Side-chain replacements in a nanobody against a DUF6970 domain protein

The target is a DUF6970 domain-containing protein from Flavobacteriaceae.

Target sequence: MKTFLMFFSVIFLTSCPANTAFIESDCNVEVPIEDLAWLKEIKTSFEQSTSVSKKKIIQYDYKNETVFLINSCDDCSDNLVTVYNCDKEVICEFGGIAGLNTCSDFEKEAINEKILWEN

Starting nanobody (each chain is numbered sequentially): EVQLLESGGGEVQPGGSLRLSCAASGFIIRKDLMHWYRQAPGKQREWVSTIIYRGGAIYASSVKGRFTISRDNAKNTLYLQMSSLRAEDTAVYYCAKRRPGYDDGDGYLYWGQGTLVTVKP

Backbone model:
Amino acid sequence: MKTFLMFFSVIFLTSCPANTAFIESDCNVEVPIEDLAWLKEIKTSFEQSTSVSKKKIIQYDYKNETVFLINSCDDCSDNLVTVYNCDKEVICEFGGIAGLNTCSDFEKEAINEKILWEN
Amino acid sequence: EVQLLESGGGEVQPGGSLRLSCAASGFIIRKDLMHWYRQAPGKQREWVSTIIYRGGAIYASSVKGRFTISRDNAKNTLYLQMSSLRAEDTAVYYCAKRRPGYDDGDGYLYWGQGTLVTVKP
Repeated sequence: MKTFLMFFSVIFLTSCPANTAFIESDCNVEVPIEDLAWLKEIKTSFEQSTSVSKKKIIQYDYKNETVFLINSCDDCSDNLVTVYNCDKEVICEFGGIAGLNTCSDFEKEAINEKILWEN
Repeated sequence: EVQLLESGGGEVQPGGSLRLSCAASGFIIRKDLMHWYRQAPGKQREWVSTIIYRGGAIYASSVKGRFTISRDNAKNTLYLQMSSLRAEDTAVYYCAKRRPGYDDGDGYLYWGQGTLVTVKP
């Protein structure tokens, strides 16, 4: 009588390295284009578009904020480009018929360009 | 669901003043850049002013120094204070905002129905 079994389960622990990526991806998310619902909606709209226009979604750091540049027609002469922060507040608008530029310093001061999506 | 309702237009003598209001619903006005446009009879719609991020403002050269754009975020309302009015300021005035995330080359703005300003000759 008496089977033995001795099993030592070692419990430890896997820490999830994903937590470190949150700090690097500003907005406190790992993958902004997937994890910010409003930004993913814009990407999905671009993917479902029947237009042949050149479209881009680009992340930058600007004035100590993470921002996203949305270009719906890079090859249009009157294209209006919009820049949002993490909370979908409009930071900049460029272009349009009036040649509007609400952020004259963006080209010089925006850094850490990351193309998140383009067609 | 975005709605913009302009008011405060009317008749005024040259050199007079008016304050236009734009009540916004369906979005938070603080989160957007907001614009005023105008359309004189028989002319194309033209840009007048924009309130920009962190409270700055930019103006068309034809109105700079005479018009002031502002907003009240608690009331979700945009304003245009117009002074030193001239006959050429006679137009229907519209407030506007960009459609967020729109593509397909159309770049459409949301517009209100407008408010008429008439500066007597």

All structures and binding outcomes here are computational predictions, and none comes from an experiment.

The first mutant, Lys31→Phe + Asp32→Ser, alters CDR1. Lys31 lies against target Glu89 and hydrogen-bonds to the backbones of Asp87 and Val90, while Asp32 grazes target Val90. Computed binding goes down sharply from the starting baseline, and no reliable pose emerges. Lysine may suit this acidic patch better than phenylalanine does.

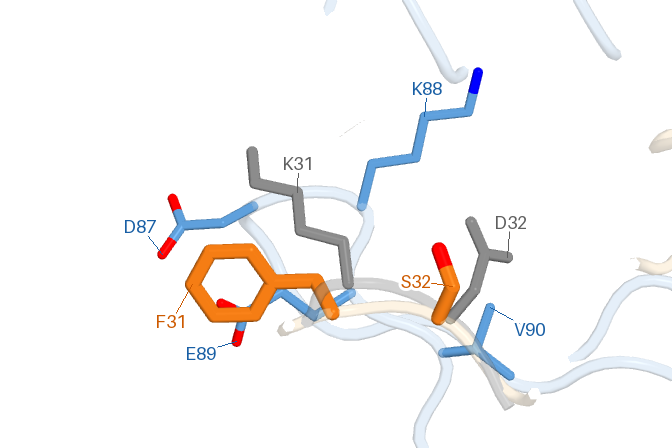
Lys31→Phe + Asp32→Ser on the baseline pose, with old side chains gray, new ones orange, and target Asp87, Lys88, Glu89 and Val90 blue. Only one of the repeated predictions is pictured each time, with dashes for its possible hydrogen bonds; only those that persist from model to model count as bonds in the text.

In Ile52→Leu + Asp103→His + Asp104→Ser, the CDR2 isoleucine rests on target Thr102, while the CDR3 aspartates respectively brush target Ser72 and hydrogen-bond to Ser49. The mutant sends computed binding far down. The nanobody cannot be placed with confidence, so the cause could lie in either loop.

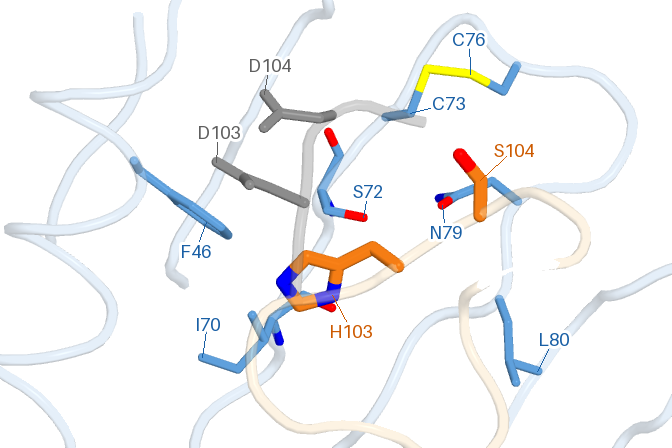
Asp103→His + Asp104→Ser on the baseline pose, near target Phe46, Ser72, Cys73 and Leu80.

Asp104→Ser + Gly105→Leu + Leu109→Asp changes CDR3 alone. Of the old residues, only Asp104 has a steady partner, target Ser49. Computed binding goes up, and this mutant becomes the baseline. Ser104 skims target Ser72, and Leu105 sits against target Cys73. Elsewhere, binder Tyr53 gains a hydrogen bond to target Asn85 and the backbone of binder Tyr102 gains one to target Ser45, while Lys31 loses its bond to target Asp87. The benefit may come from this wider adjustment as much as from any single side chain.

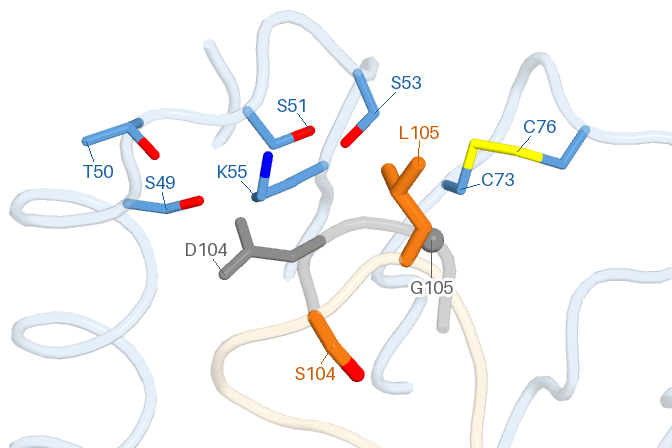
Asp104→Ser + Gly105→Leu beside target Ser49, Ser51, Ser53 and Cys73.

Ile52→Gln + Ile58→Tyr replaces two CDR2 residues that lightly touch target Thr102 in this baseline. Computed binding drops steeply, leaving no dependable model of the complex. A polar amide and a bulky ring may fit poorly where two branched aliphatic side chains sat.

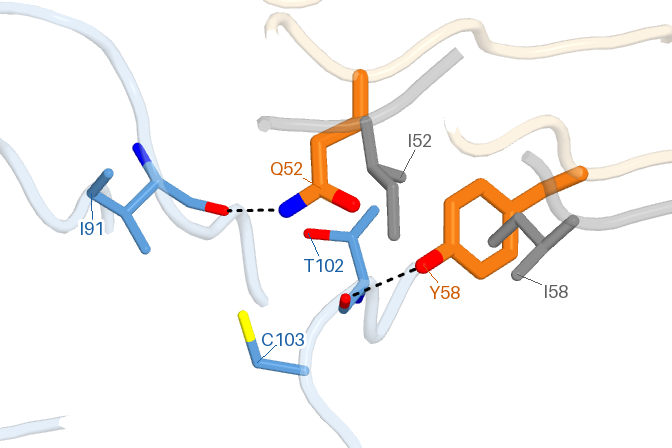
Ile52→Gln + Ile58→Tyr with target Ile91, Thr102 and Cys103.

The next mutant is Asp32→Tyr + Arg54→His. Asp32 sits near the like charge of target Glu93, and Arg54 in CDR2 forms a salt bridge with target Glu65. The result is a large fall in computed binding, with the pose uncertain. Histidine is shorter than arginine and mostly neutral, so losing the salt bridge could outweigh any relief of repulsion.

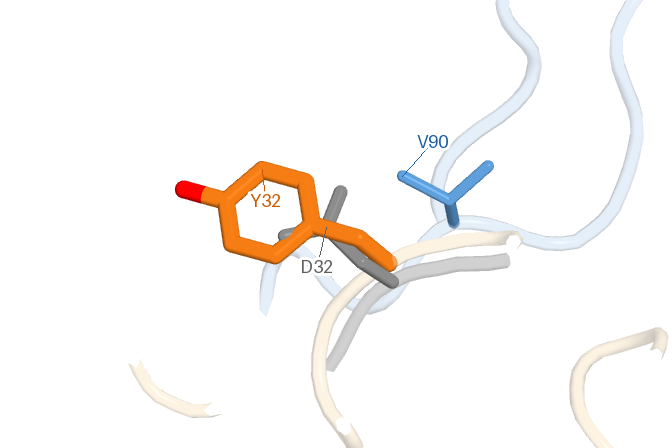
Asp32→Tyr next to target Val90.

Leu33→Asp + Ile52→Leu + Tyr102→Gln spans all three loops. Leu33 nestles against target Val90, Cys92, Glu93 and Thr102, the last of which Ile52 grazes. Tyr102 leans on target Ile42 and bonds through its backbone to Ser45. Computed binding goes far down, and no convincing pose is found. Putting a carboxylate on a partly nonpolar surface beside target Glu93 is a plausible cause, though it is not tested alone.

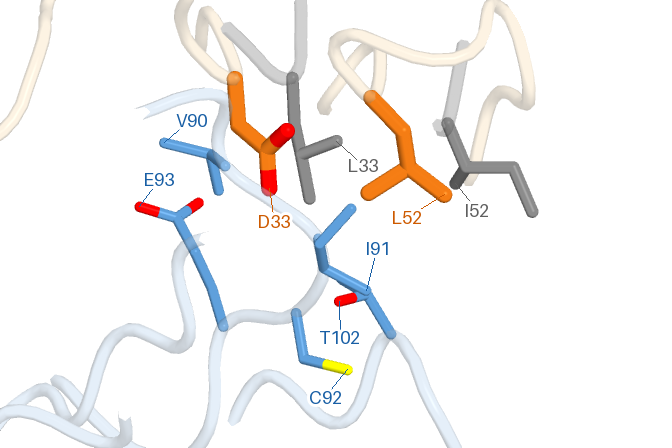
Leu33→Asp + Ile52→Leu against target Val90, Ile91, Cys92, Glu93 and Thr102.

In His35→Phe + Arg54→Asn + Leu105→His, the old residues respectively hydrogen-bond to target Glu93, pair with Glu65 and rest on Cys73. Computed binding falls heavily. No trustworthy structure results, but phenylalanine cannot donate the hydrogen bond and asparagine lacks the charge, so both target glutamates probably lose favorable interactions.

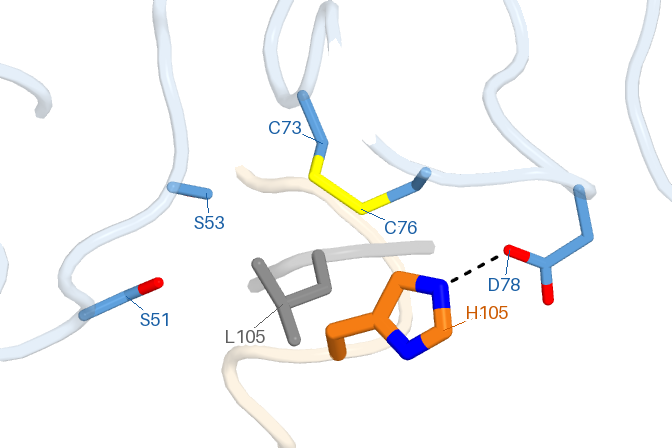
Leu105→His among target Ser51, Ser53, Cys73, Cys76 and Asp78.

Arg99→Asn + Leu105→Gly removes a CDR3 arginine with no stable target contact, along with the leucine on target Cys73. This pair moves computed binding up and is carried forward as the baseline. Asn99 just reaches target Leu80, and Gly105 has no lasting contact. The leucine contact thus appears dispensable, but the new contacts do not explain the gain.

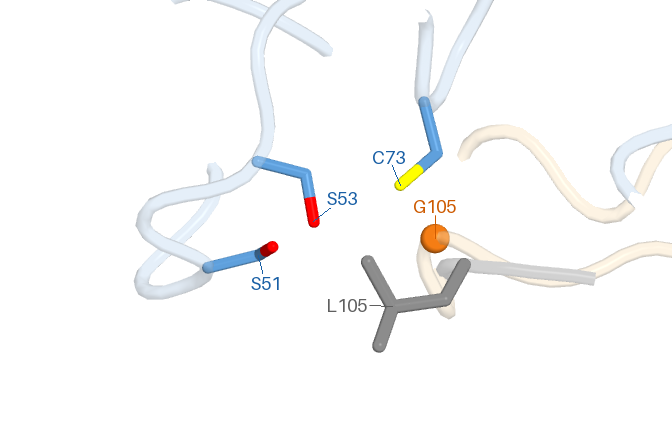
Leu105→Gly with target Ser51, Ser53 and Cys73.

Lys31→Met + His35→Arg returns to CDR1, where Lys31 lies along target Glu89 and shares a backbone hydrogen bond with Val90, and His35 bonds to target Glu93. Computed binding goes down by a wide margin, and the pose is unresolved. Methionine gives up a positive charge near acidic residues, and arginine may be too long for the histidine site despite its complementary charge.

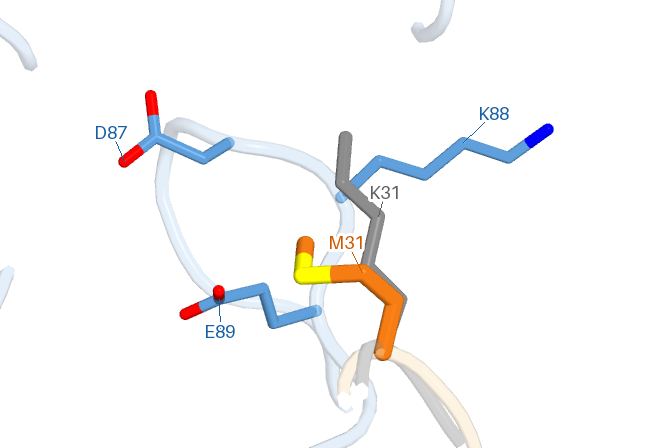
Lys31→Met on the baseline pose, beside target Asp87, Lys88 and Glu89.

In Asp32→Glu + Arg98→His + Ser104→Asp, Asp32 is close to target Glu93, Arg98 in CDR3 lies across target Leu80 and Glu93, and Ser104 has no steady partner. Computed binding rises, making this the new baseline. Glu32 brushes target Val90 without the close approach to Glu93, and His98 keeps the contact with target Leu80. Asp104 hydrogen-bonds to target Ser51 and Ser53, and framework Tyr37 now meets target Ala98. Reduced repulsion and a carboxylate suited to serine hydroxyls may both contribute, although an earlier mutant improved while losing Asp104.

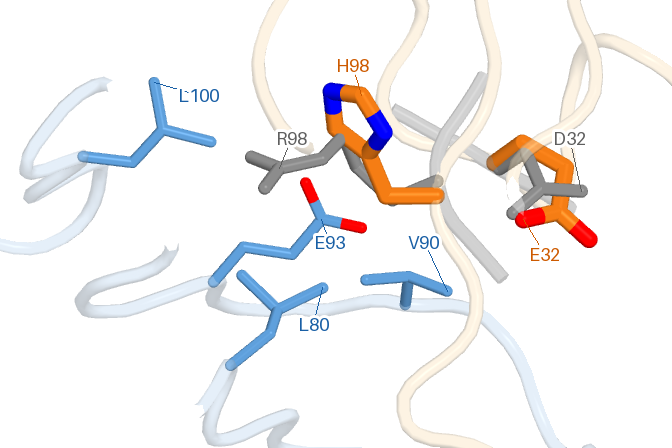
Asp32→Glu + Arg98→His with target Leu80, Val90, Glu93 and Leu100.

Glu32→Val + Asn99→Phe + Gly105→Ser involves peripheral residues: Glu32 grazes target Val90, Asn99 grazes target Leu80, and Gly105 has no regular contact. Computed binding goes down. Val32 still skims target Val90, Phe99 and Ser105 find no steady partner, and binder Tyr102 gains contact with target Ser72. These contacts offer no clear reason for the decline.

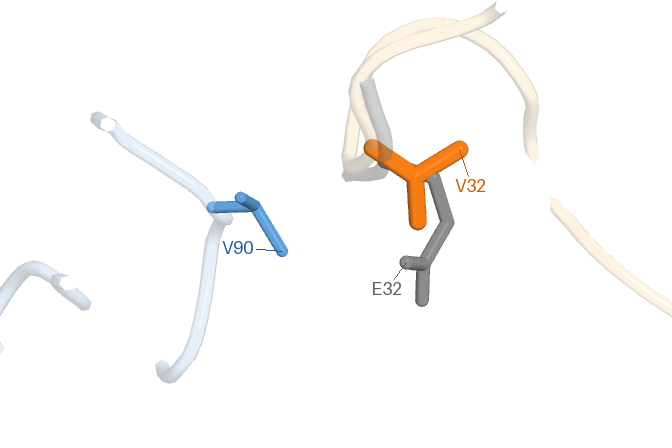
Glu32→Val beside target Val90.

Next comes Tyr53→Phe + Arg54→His + Pro100→Leu. Tyr53 in CDR2 hydrogen-bonds to target Glu65 and Asn85 and rests on Ile91, while Arg54 pairs with the same glutamate. Pro100 in CDR3 sits on target Thr82, with a backbone bond to Ser72. A steep drop in computed binding follows, with no credible pose. Removing both the hydroxyl and the positive charge around target Glu65 is a likely cause, and losing proline may also loosen CDR3.

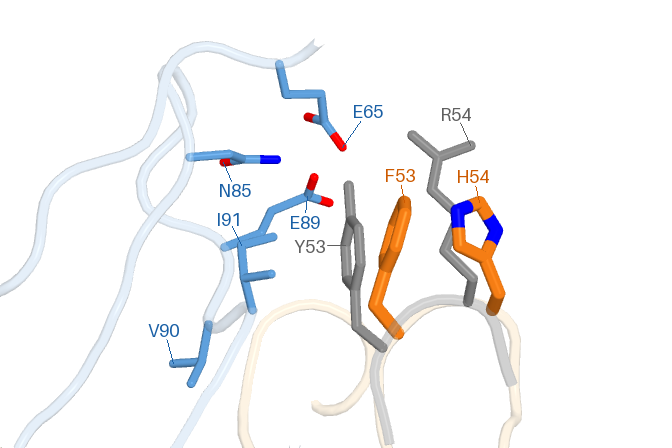
Tyr53→Phe + Arg54→His on the baseline pose, near target Glu65, Asn85 and Ile91.

His98→Ser + Asn99→Lys + Gly105→Leu replaces the histidine resting on target Leu80, the asparagine brushing it and the unengaged glycine. Computed binding ends up below the baseline. Ser98 trades that contact for a hydrogen bond to target Glu93, Lys99 skims target Leu80, and Leu105 finds no stable partner this time. Binder Tyr102 gains a bond to target Lys88. The added hydrogen bonds may not repay the lost nonpolar packing.

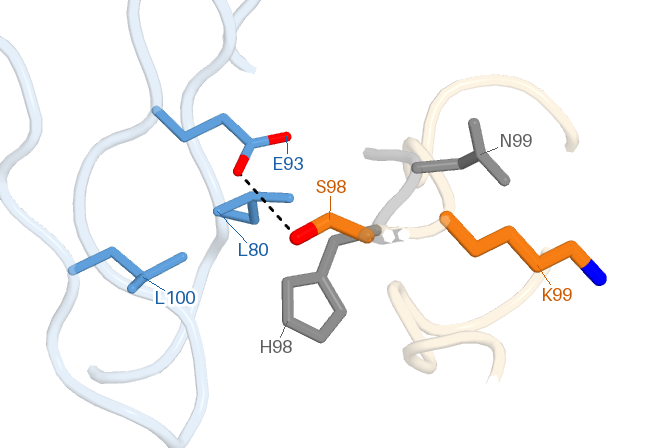
His98→Ser + Asn99→Lys with target Leu80, Glu93 and Leu100.

In His98→Lys + Tyr102→Glu + Asp103→Gln, the old residues respectively meet target Leu80, engage Ile42 and Ser45 on a target helix, and graze target Ser49. Computed binding goes down sharply. Yet Lys98 lies against target Leu80 and Glu93, Glu102 keeps both helix contacts and adds a salt bridge to target Lys88, and Gln103 brushes target Ser45, Phe46 and Ser72. Binder Ile58 loses the packing against target Thr102 that it has in this baseline. That loss, or the cost of partly burying new charges, may matter, but the contacts alone do not explain so large a fall.

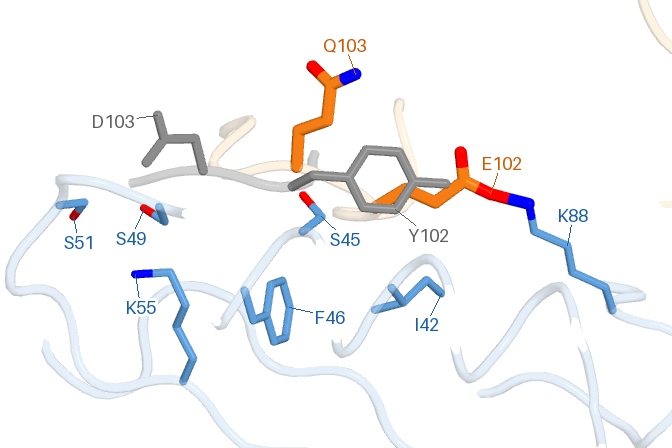
Tyr102→Glu + Asp103→Gln near target Ile42, Ser45, Phe46, Ser49 and Lys88.

Glu32→Asp + Asn99→Arg restores two starting residues at sites that lightly touch target Val90 and Leu80. The reversion takes computed binding down. Both light contacts persist and so give no explanation, though the result suggests that at least one of Glu32 and Asn99 contributed to the earlier gains.

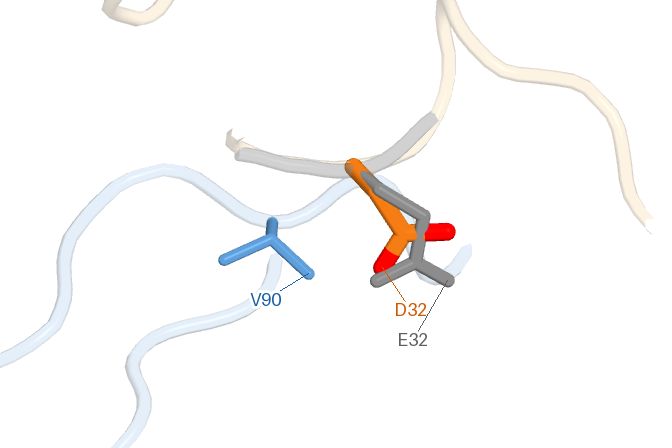
Glu32→Asp alongside target Val90.

Tyr53→Phe + Asn99→His + Tyr102→Pro changes the tyrosine bonded to target Glu65 and Asn85, the asparagine near target Leu80 and the tyrosine on the target helix. Computed binding falls far below the baseline. Phe53 rests on target Glu89 and Ile91 but makes neither hydrogen bond, and Pro102 only grazes target Ser45. His99 still brushes target Leu80, and binder His98 gains contact with target Glu93. The missing hydroxyl and the lost hold on the helix probably share responsibility.

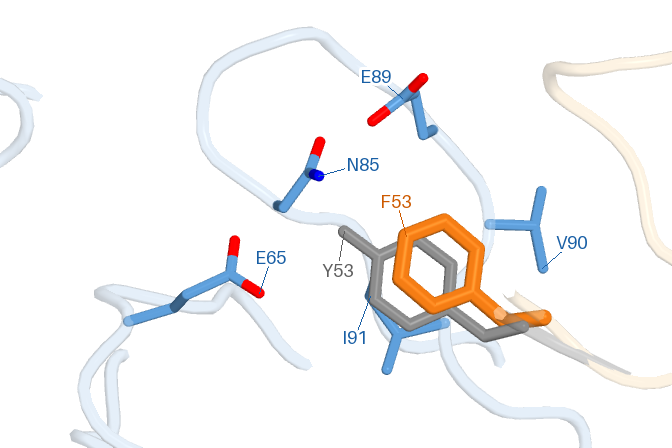
Tyr53→Phe with target Glu65, Asn85, Glu89 and Ile91.

In Lys31→His + Leu33→Trp, the lysine engages target Asp87, Glu89 and Val90, and the leucine fits against target Val90, Cys92, Glu93 and Thr102. Computed binding goes down steeply, and the complex cannot be modelled reliably. Tryptophan may be too large for the leucine site, while histidine lacks the reach and dependable charge of lysine.

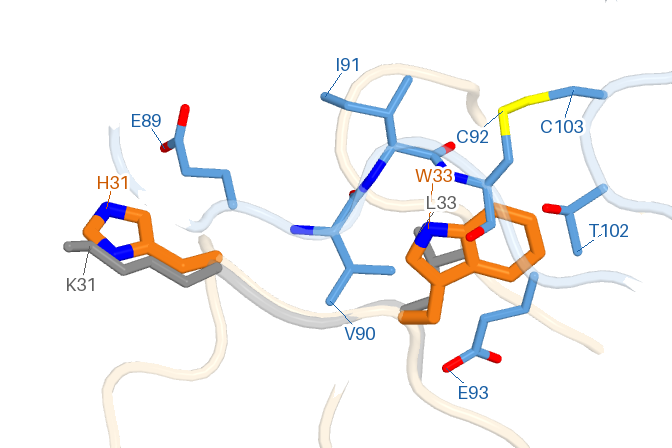
Lys31→His + Leu33→Trp on the baseline pose, against target Glu89, Val90, Cys92, Glu93 and Thr102.

The best design overall carries Asp32→Glu + Arg98→His + Arg99→Asn + Leu109→Asp, with positions 104 and 105 back at their starting residues. Its computed binding is far above that of the starting nanobody, and its interface is predicted with confidence.

Final sequence: EVQLLESGGGEVQPGGSLRLSCAASGFIIRKELMHWYRQAPGKQREWVSTIIYRGGAIYASSVKGRFTISRDNAKNTLYLQMSSLRAEDTAVYYCAKHNPGYDDGDGYDYWGQGTLVTVKP

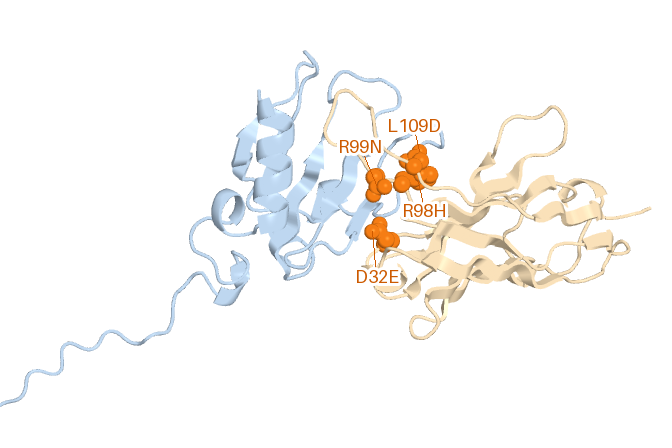
The final complex, with the target pale blue, the binder pale orange and side chains that differ from the start as orange spheres.

The predictions favor a binder that keeps the original CDR1 and CDR2 contacts. In CDR1, that means positive Arg30 and Lys31 by target Glu89, a medium-sized hydrophobic Leu33 against target Val90 and Cys92, and His35 bonding to target Glu93. In CDR2, it means the hydroxyl of Tyr53 and the charge of Arg54 at target Glu65, with isoleucines at 52 and 58 near target Thr102. Framework aromatics Tyr37 and Trp47 cover target Ala98 and Leu100, although they, like Arg30, were never varied.

In CDR3, the models favor His98 on target Leu80, Pro100 on target Thr82, aromatic Tyr102 on the target helix, and Asp104 hydrogen-bonding to target Ser51 and Ser53. Every predicted gain comes from changing CDR3, in one case together with position 32. The changes to avoid are those that strip polar partners from target Glu65 or remove His35, put charge or bulk at binder position 33, or replace Lys31, Ile52 or Tyr102. Because every mutant combines replacements, these preferences for single positions remain inferences.